User: The target is an NAD(P)H-dependent oxidoreductase from a Verrucomicrobiae bacterium: MNQPKLIAFSGSTRAGSYNQAILNVVSNAAESAGATVDRVNLKDFPMPIFDQDLEASEGLPASVKALKERFAKADGFLIASPEYNSAFTPLMKNVIDWCSRAETEDEPSLSVYSGKSTLLIAASPGGLGGIRGLYALRSVFQNISVTVFPSMIAVGSAYQLVDESGTVTDEKWKGRLEKLATDYVDFAGRLKG

The starting design is a 63-residue minibinder: SDDPPLNPKNFRELVQFMRAEAGVFMDANGEPLPEPIRLALQQIGFDDSDEQIEAIREELRKQ

This is the structural model for those sequences.
């Protein structure tokens, strides 16, 4: 079984977020299942809102180039994506858009996405846990040549499951997330080859 | 399943989501298939009992 290299990030940089809490669970479980996990905080990669005039005049921001190098090394993604207005966050979409841009004319189309896979999870205080945002994000990734793992988890009523330290304390949800991560690592390893 | 049932607000939101976004495959008689409903319920950690699935299918049959 090939051991996949995964890159993990949340679509929100808010300290103590529910999405970061569940991302920690799946990242830890993925490592226990044999993956290596490159854990990224997107606030370390500041970038402007994507703008084609800015791209034309200045090229890709240095932070985008750095993040693309991290994406390029990965076989797949572990993404916890908050739901904003039934969709993904502006931060998530902006990262996806900038990282889809070629740095040179010779760069293959969608070079950091094509042939890769992703696991998508979400958490929210609402009852649907962000499932609507996950389906929206799934569509984006599928349209840029990323295979989306079909099993997803949207953790509802997250205030009941995460303590003040940002730790998932509910054993039922923790077990579900750990099983999902283990299954995804197996899938991503098989896809790699 | 020991998972909680949907409450009225979440029930309406899930039905709207399934009608608009997840797609509901029909059987040969034009009835909503239970498998997409079960998947959605499992993904949000809600009771996926036959009774709950049938309640959602009944609501989907209403235009």
């Amino acid at each position: 079984m090939n051991q996949p290299k995964l890159i993990a990030f949340s679509g929100s940089t808010r300290a103590g977020s529910y999405n970061q809490a569940i991302l920690n669970v799946v990242s830890n479980a993925a490592e226990s299942a044999g993956a290596t996990v490159d854990r990224v905080n997107l606030k370390d990669f500041p970038m402007p809102i994507f703008d084609q005039d800015l791209e034309a005049s200045e090229g890709l921001p240095a932070s985008v180039k750095a993040l693309k190098e991290r994406f390029a090394k990965a076989d797949g993604f572990l993404i916890a994506s908050p739901e904003y207005n039934s969709a993904f966050t502006p931060l998530m979409k902006n990262v996806i858009d900038w990282c889809s841009r070629a740095e040179t004319e010779d760069e293959p189309s969608l070079s950091v996405y094509s042939g890769k896979s992703t696991l998508l999870i979400a958490a929210s205080p609402g009852g649907l846990g962000g499932i609507r945002g996950l389906y929206a994000l799934r569509s984006v990734f599928q349209n840029i040549s990323v295979t989306v793992f079909p099993s997803m988890i949207a953790v509802g009523s997250a205030y009941q499951l995460v303590d003040e330290s940002g730790t998932v304390t509910d054993e039922k949800w923790k077990g579900r997330l750990e099983k999902l991560a283990t299954d995804y690592v197996d899938f991503a390893g098989r896809l790699k080859g | 399943s020991d998972d909680p049932p949907l409450n009225p607000k979440n029930f309406r939101e899930l039905v709207q989501f399934m009608r608009a976004e997840a797609g509901v495959f029909m059987d040969a008689n034009g009835e909503p298939l239970p498998e997409p409903i079960r998947l959605a319920l499992q993904q949000i950690g809600f009771d996926d009992s036959d009774e709950q699935i049938e309640a959602i299918r009944e609501e989907l049959r209403k235009q």

How does it sit?

Reply: The structures and binding effects here all come from computation, not measurement. From the binder's first helix, Asn10 touches the target's Gly127, Glu13 meets Leu128, and Phe17 rests on Ile131, Arg132 and Tyr135. From its second, Ile44 lies against Leu128 and Ile131, while Gln43 hydrogen-bonds to Tyr135, touches Met152 and pairs backbones with Ala154. The binder's Asp3 forms salt bridges with Lys172 and Arg176. This design is the first baseline.

User: What does arginine in place of the binder's Phe17, which covers Ile131, Arg132 and Tyr135, do to the interaction?

Reply: It is predicted to loosen it greatly, leaving no reliable pose. A positive charge probably suits neither the nonpolar surface nor the neighboring Arg132.

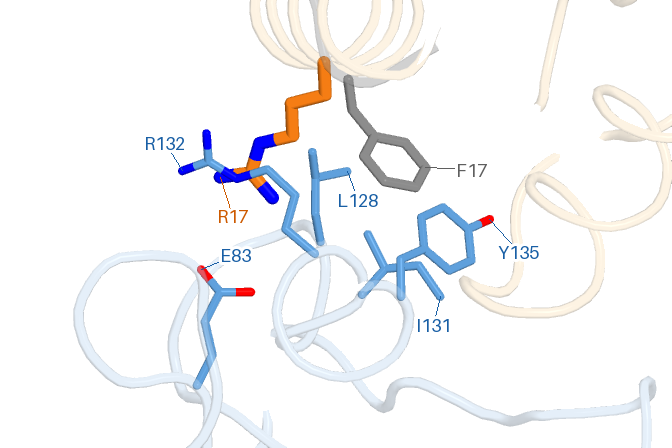
Arginine (orange) in place of Phe17 (gray), with target residues in blue, including Ile131, Arg132 and Tyr135. Each close-up shows one of several predicted models, with close polar atoms joined by dashes; some don't hold up in repeat predictions, and the text doesn't count them.

User: Is leucine in place of that same Phe17 likely to strengthen binding?

Reply: No, the prediction is weaker binding. Leucine keeps only Tyr135 of the three partners, though the binder's Asn10 gains Leu128. It probably covers the patch less fully than the ring.

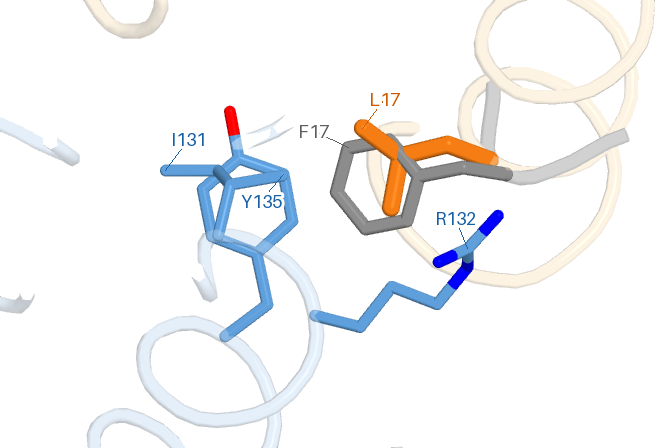
Leucine in place of Phe17, near Ile131, Arg132 and Tyr135.

User: Rate methionine in place of the binder's Glu21, a loop residue with no lasting target contact.

Reply: Highly beneficial, by prediction. Met21 settles against the target's Tyr135, as do the binder's Phe25 and Gln43. A flexible nonpolar chain plausibly helps enclose that ring. This becomes the baseline.

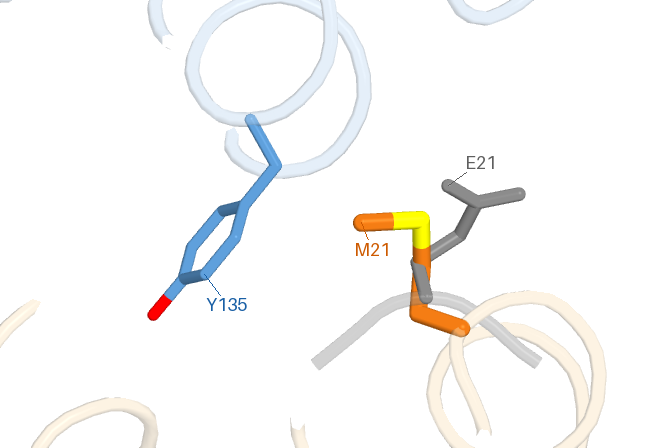
Methionine in place of Glu21, beside Tyr135.

User: What's the verdict on valine in place of the binder's Glu13, which leans on Leu128?

Reply: Strongly unfavorable in the model, with no dependable pose. Valine is a poor helix former and removes a negative charge near the target's Arg132; either could matter.

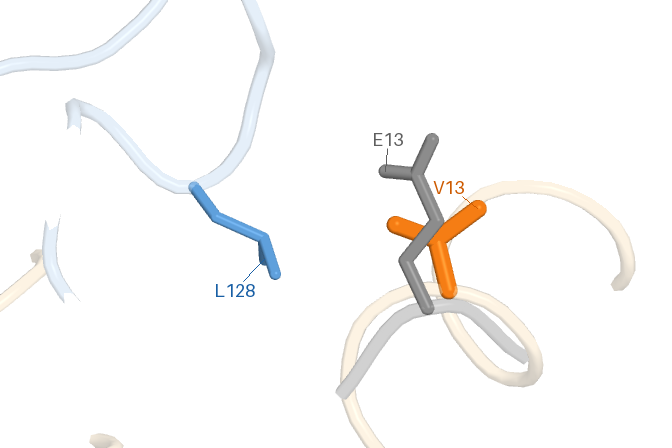
Valine in place of Glu13, laid onto the earlier design's pose near Leu128.

User: The binder's Asp2 grazes Lys172, Phe17 touches Arg132 and Tyr135, and Phe25 touches Tyr135. Can asparagine, leucine and arginine in their respective places be regarded as beneficial?

Reply: No, they are predicted to be very detrimental. Asn2 still grazes Lys172, and Leu17 reaches Ile131, Arg132 and Tyr135, but Arg25 has no stable partner. Losing two rings around Tyr135 may explain it, though the blame cannot be divided.

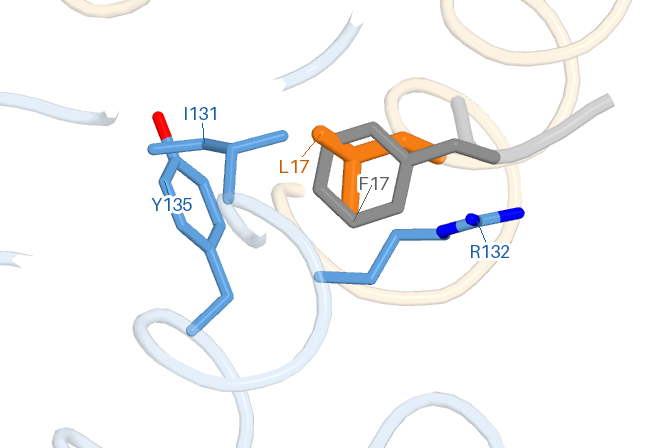
Leucine in place of Phe17, with Ile131, Arg132 and Tyr135.

User: The binder's Gln43 hydrogen-bonds to Tyr135 and the backbones of Pro150 and Ala154, and touches Met152. Is asparagine in its place likely to make the binder stickier?

Reply: No, less sticky is the expectation. Asn43 keeps Met152 and Ala154 but loses Tyr135 and Pro150. One carbon shorter, its amide apparently cannot reach them.

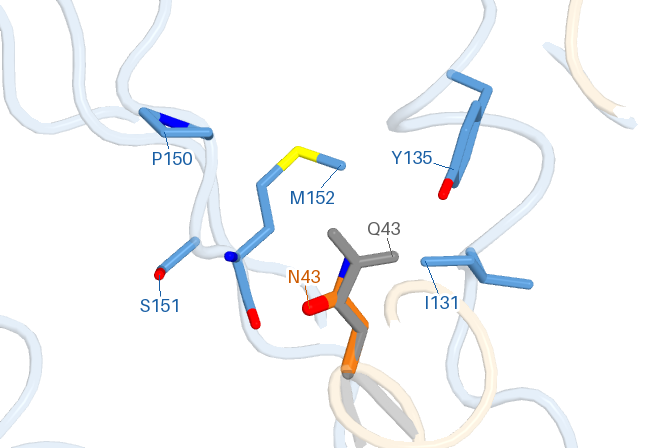
Asparagine in place of Gln43, near Tyr135, Pro150 and Met152.

User: The binder's Asn10 now only brushes Gly127 and Leu128, Pro34 has no steady partner, and Leu39 skims Pro150. What do aspartate, lysine and glutamine in their respective places do?

Reply: They tighten the modelled interaction. Asp10 rests on Gly127, Lys34 stays free, and Gln39 skims Tyr135 and Pro150. The binder's Leu14 takes over Leu128 from Glu13, perhaps a better nonpolar match. No single swap can be credited, and all three join the baseline.

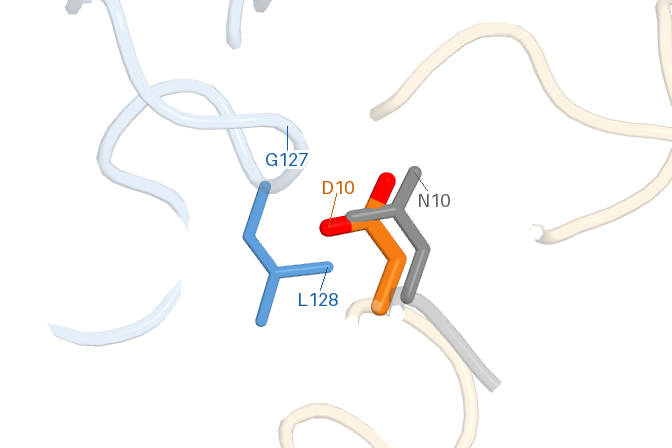
Aspartate in place of Asn10, beside Gly127 and Leu128.

User: Are arginine in place of Glu13 and methionines in place of Gln39 and Gln43 likely to strengthen binding? The first grazes Leu128 and Arg132, the second grazes Tyr135 and Pro150, and the third hydrogen-bonds to that pair.

Reply: No, they are predicted to weaken it. Arg13 sits near the target's like-charged Arg132, Met39 only skims Pro150, and Met43 gains Ile131 but cannot make glutamine's side-chain hydrogen bonds. Repulsion and lost bonds may both contribute.

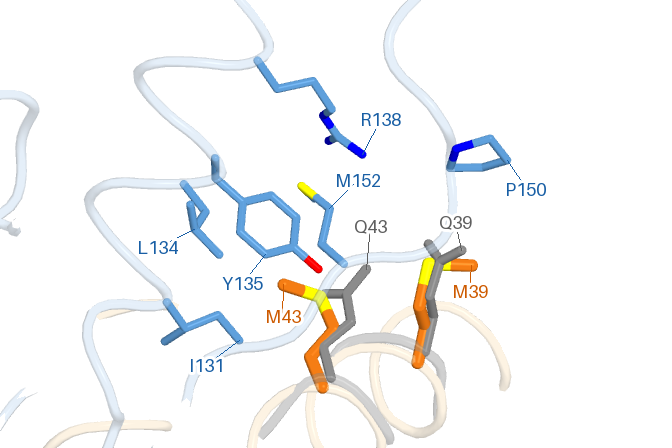
Methionines in place of Gln43 and Gln39, near Ile131, Tyr135, Pro150 and Met152.

User: Rate aspartate in place of the hydrogen-bonding Gln43, tyrosine in place of Ile44, which sits on Leu128 and Ile131, and histidine in place of Phe46, which lies on Gly127.

Reply: Very harmful, the prediction says, and no trustworthy pose emerges. Three interface residues change together, so the cause is unresolved.

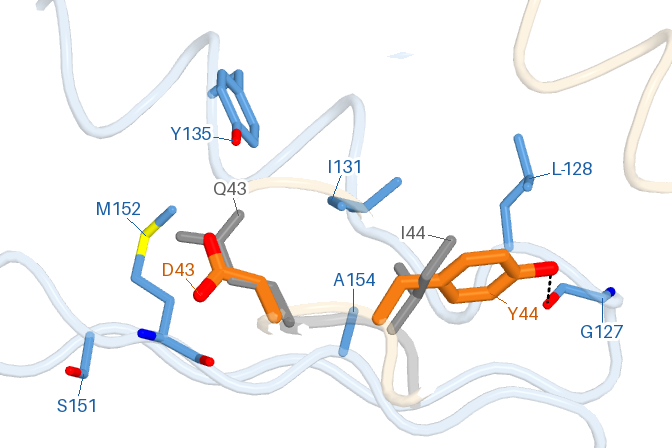
Aspartate in place of Gln43 and tyrosine in place of Ile44, near Leu128, Ile131, Tyr135 and Met152.

User: What's the verdict on leucine in place of Glu13, which grazes Leu128 and Arg132, with tyrosine and valine in place of Phe25 and Gln43, both touching Tyr135?

Reply: Unfavorable: much weaker predicted binding. Leu13 meets Leu128, Tyr25 hydrogen-bonds to Tyr135, and Val43 touches Ile131, Met152, Ile153 and Ala154. These contacts may not repay the loss of glutamine's side-chain bonds and glutamate's charge.

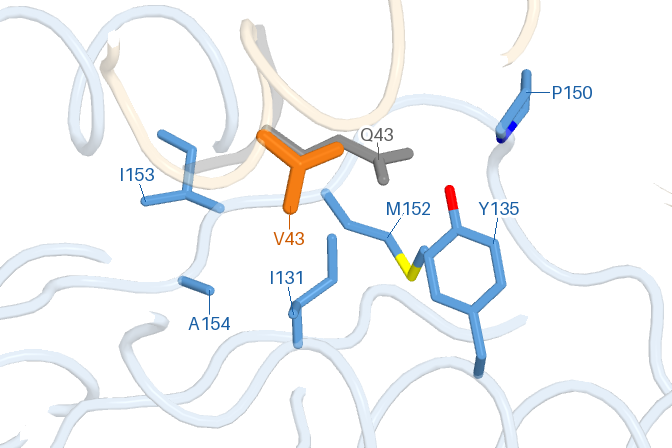
Valine in place of Gln43, near Ile131, Met152, Ile153 and Ala154.

User: The binder's Val24 lightly touches Tyr135 and Arg138. Can glutamate in its place be regarded as beneficial?

Reply: No, it is predicted to be inconsequential. Glu24 lies against Tyr135 and forms a salt bridge with Arg138, which may barely offset the cost of shedding water. The baseline keeps valine.

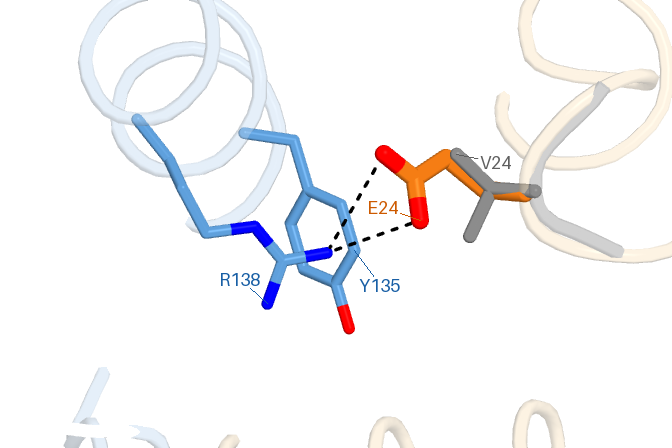
Glutamate in place of Val24, beside Tyr135 and Arg138.

User: Is aspartate in place of the binder's Phe46, which covers Gly127, likely to make it stickier?

Reply: No, far less sticky in the model. Asp46 holds no lasting contact. Glycine leaves its backbone exposed, which probably suits a flat ring better than a short, charged group.

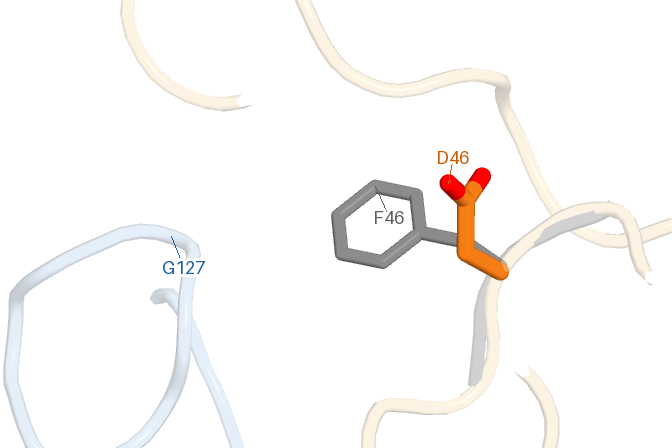
Aspartate in place of Phe46, near Gly127.

User: What does valine do in place of the binder's Ala40, which just brushes Ile131 and Tyr135?

Reply: Nothing notable; the predicted interaction holds. Val40 gains Tyr135 while the binder's Phe25 loses it, seemingly an even trade. Alanine stays.

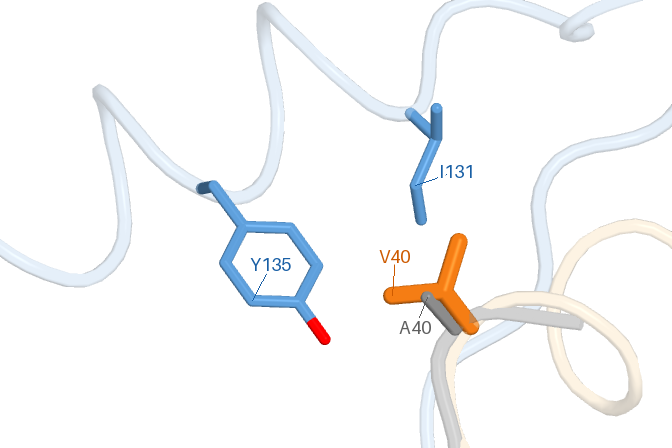
Valine in place of Ala40, near Ile131 and Tyr135.

User: Is asparagine in place of the binder's Gln39, which skims Tyr135 and Pro150, likely to strengthen binding?

Reply: No, it is expected to be neutral. Asn39 loses those faint contacts, suggesting they contribute little. Glutamine stays.

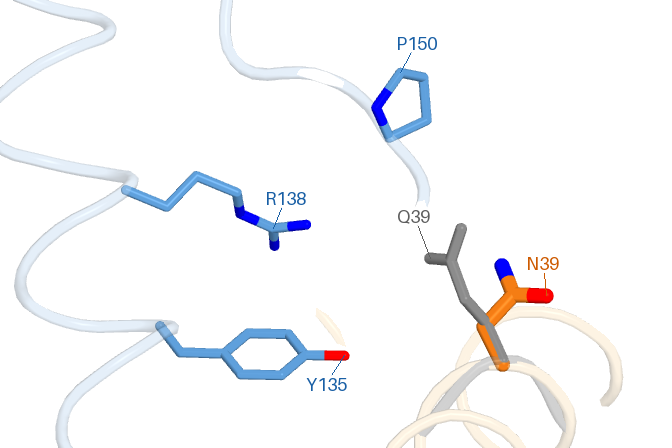
Asparagine in place of Gln39, near Tyr135, Arg138 and Pro150.

User: Rate lysine in place of the binder's Glu13, that light contact with Leu128 and Arg132.

Reply: Harmful, by prediction, although Lys13 rests on Leu128. Every replacement here removes a negative charge near Arg132, so electrostatics may matter even without a salt bridge.

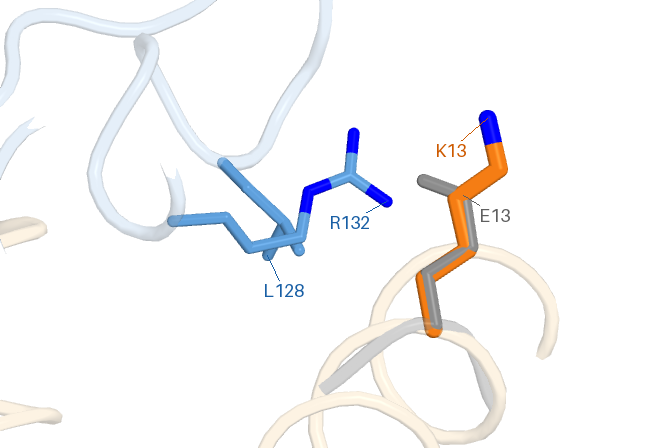
Lysine in place of Glu13, near Leu128 and Arg132.

User: What's the verdict on tryptophan in place of the hydrogen-bonding Gln43, tyrosine in place of Ile44, on Leu128 and Ile131, and tryptophan in place of Gly45, which grazes Trp173 and Arg176?

Reply: Strongly unfavorable as computed, with no credible pose. Three consecutive bulky rings may overcrowd the site.

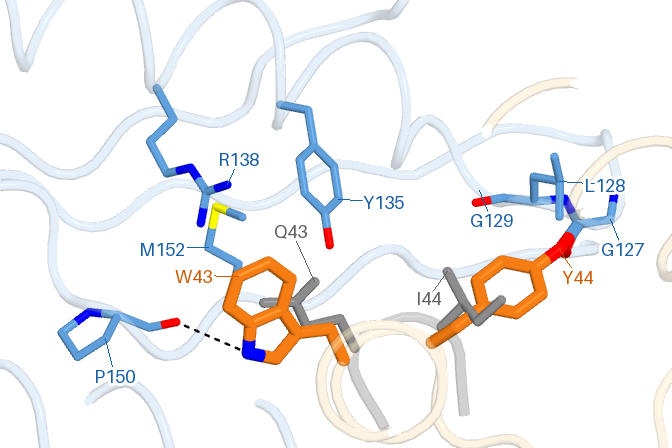
Tryptophan in place of Gln43 and tyrosine in place of Ile44, near Leu128, Tyr135, Pro150 and Met152.

User: Which design comes out best, and what does this target want?

Reply: The baseline carrying Asp10, Met21, Lys34 and Gln39, predicted to bind far better than the start and with a confidently modelled interface: SDDPPLNPKDFRELVQFMRAMAGVFMDANGEPLKEPIRQALQQIGFDDSDEQIEAIREELRKQ

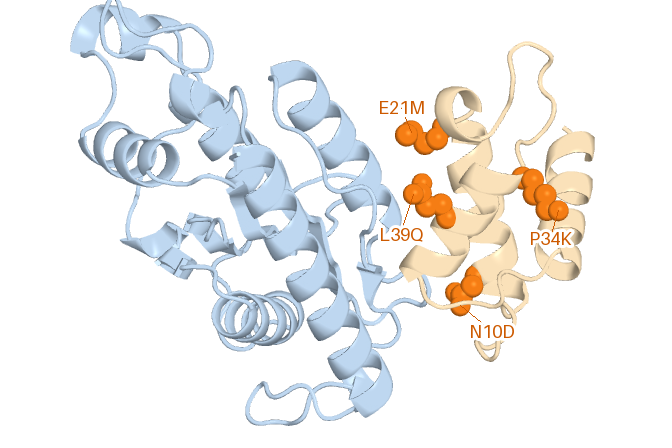
The final complex, with the target pale blue, the binder pale orange and the changed side chains as orange spheres.

The predictions favor nonpolar cover around the target's Tyr135, supplied by the binder's Phe17, Met21 and Phe25. They favor a ring at binder position 46 over Gly127, glutamine at 43 to hydrogen-bond with Tyr135 and Pro150, and glutamate at 13 near Arg132. The binder's Leu14 and Ile44 cover Leu128, Asp10 meets Gly127, and Asp3 pairs with Lys172 and Arg176, though no step tests these individually.

They disfavor positive charge at 13 or 17, leucine at 17, aspartate at 46, a shorter amide at 43, and bulky rings across 43 to 45. Positions 24, 39 and 40 tolerate the single swaps tried, and an added contact alone does not ensure stronger predicted binding.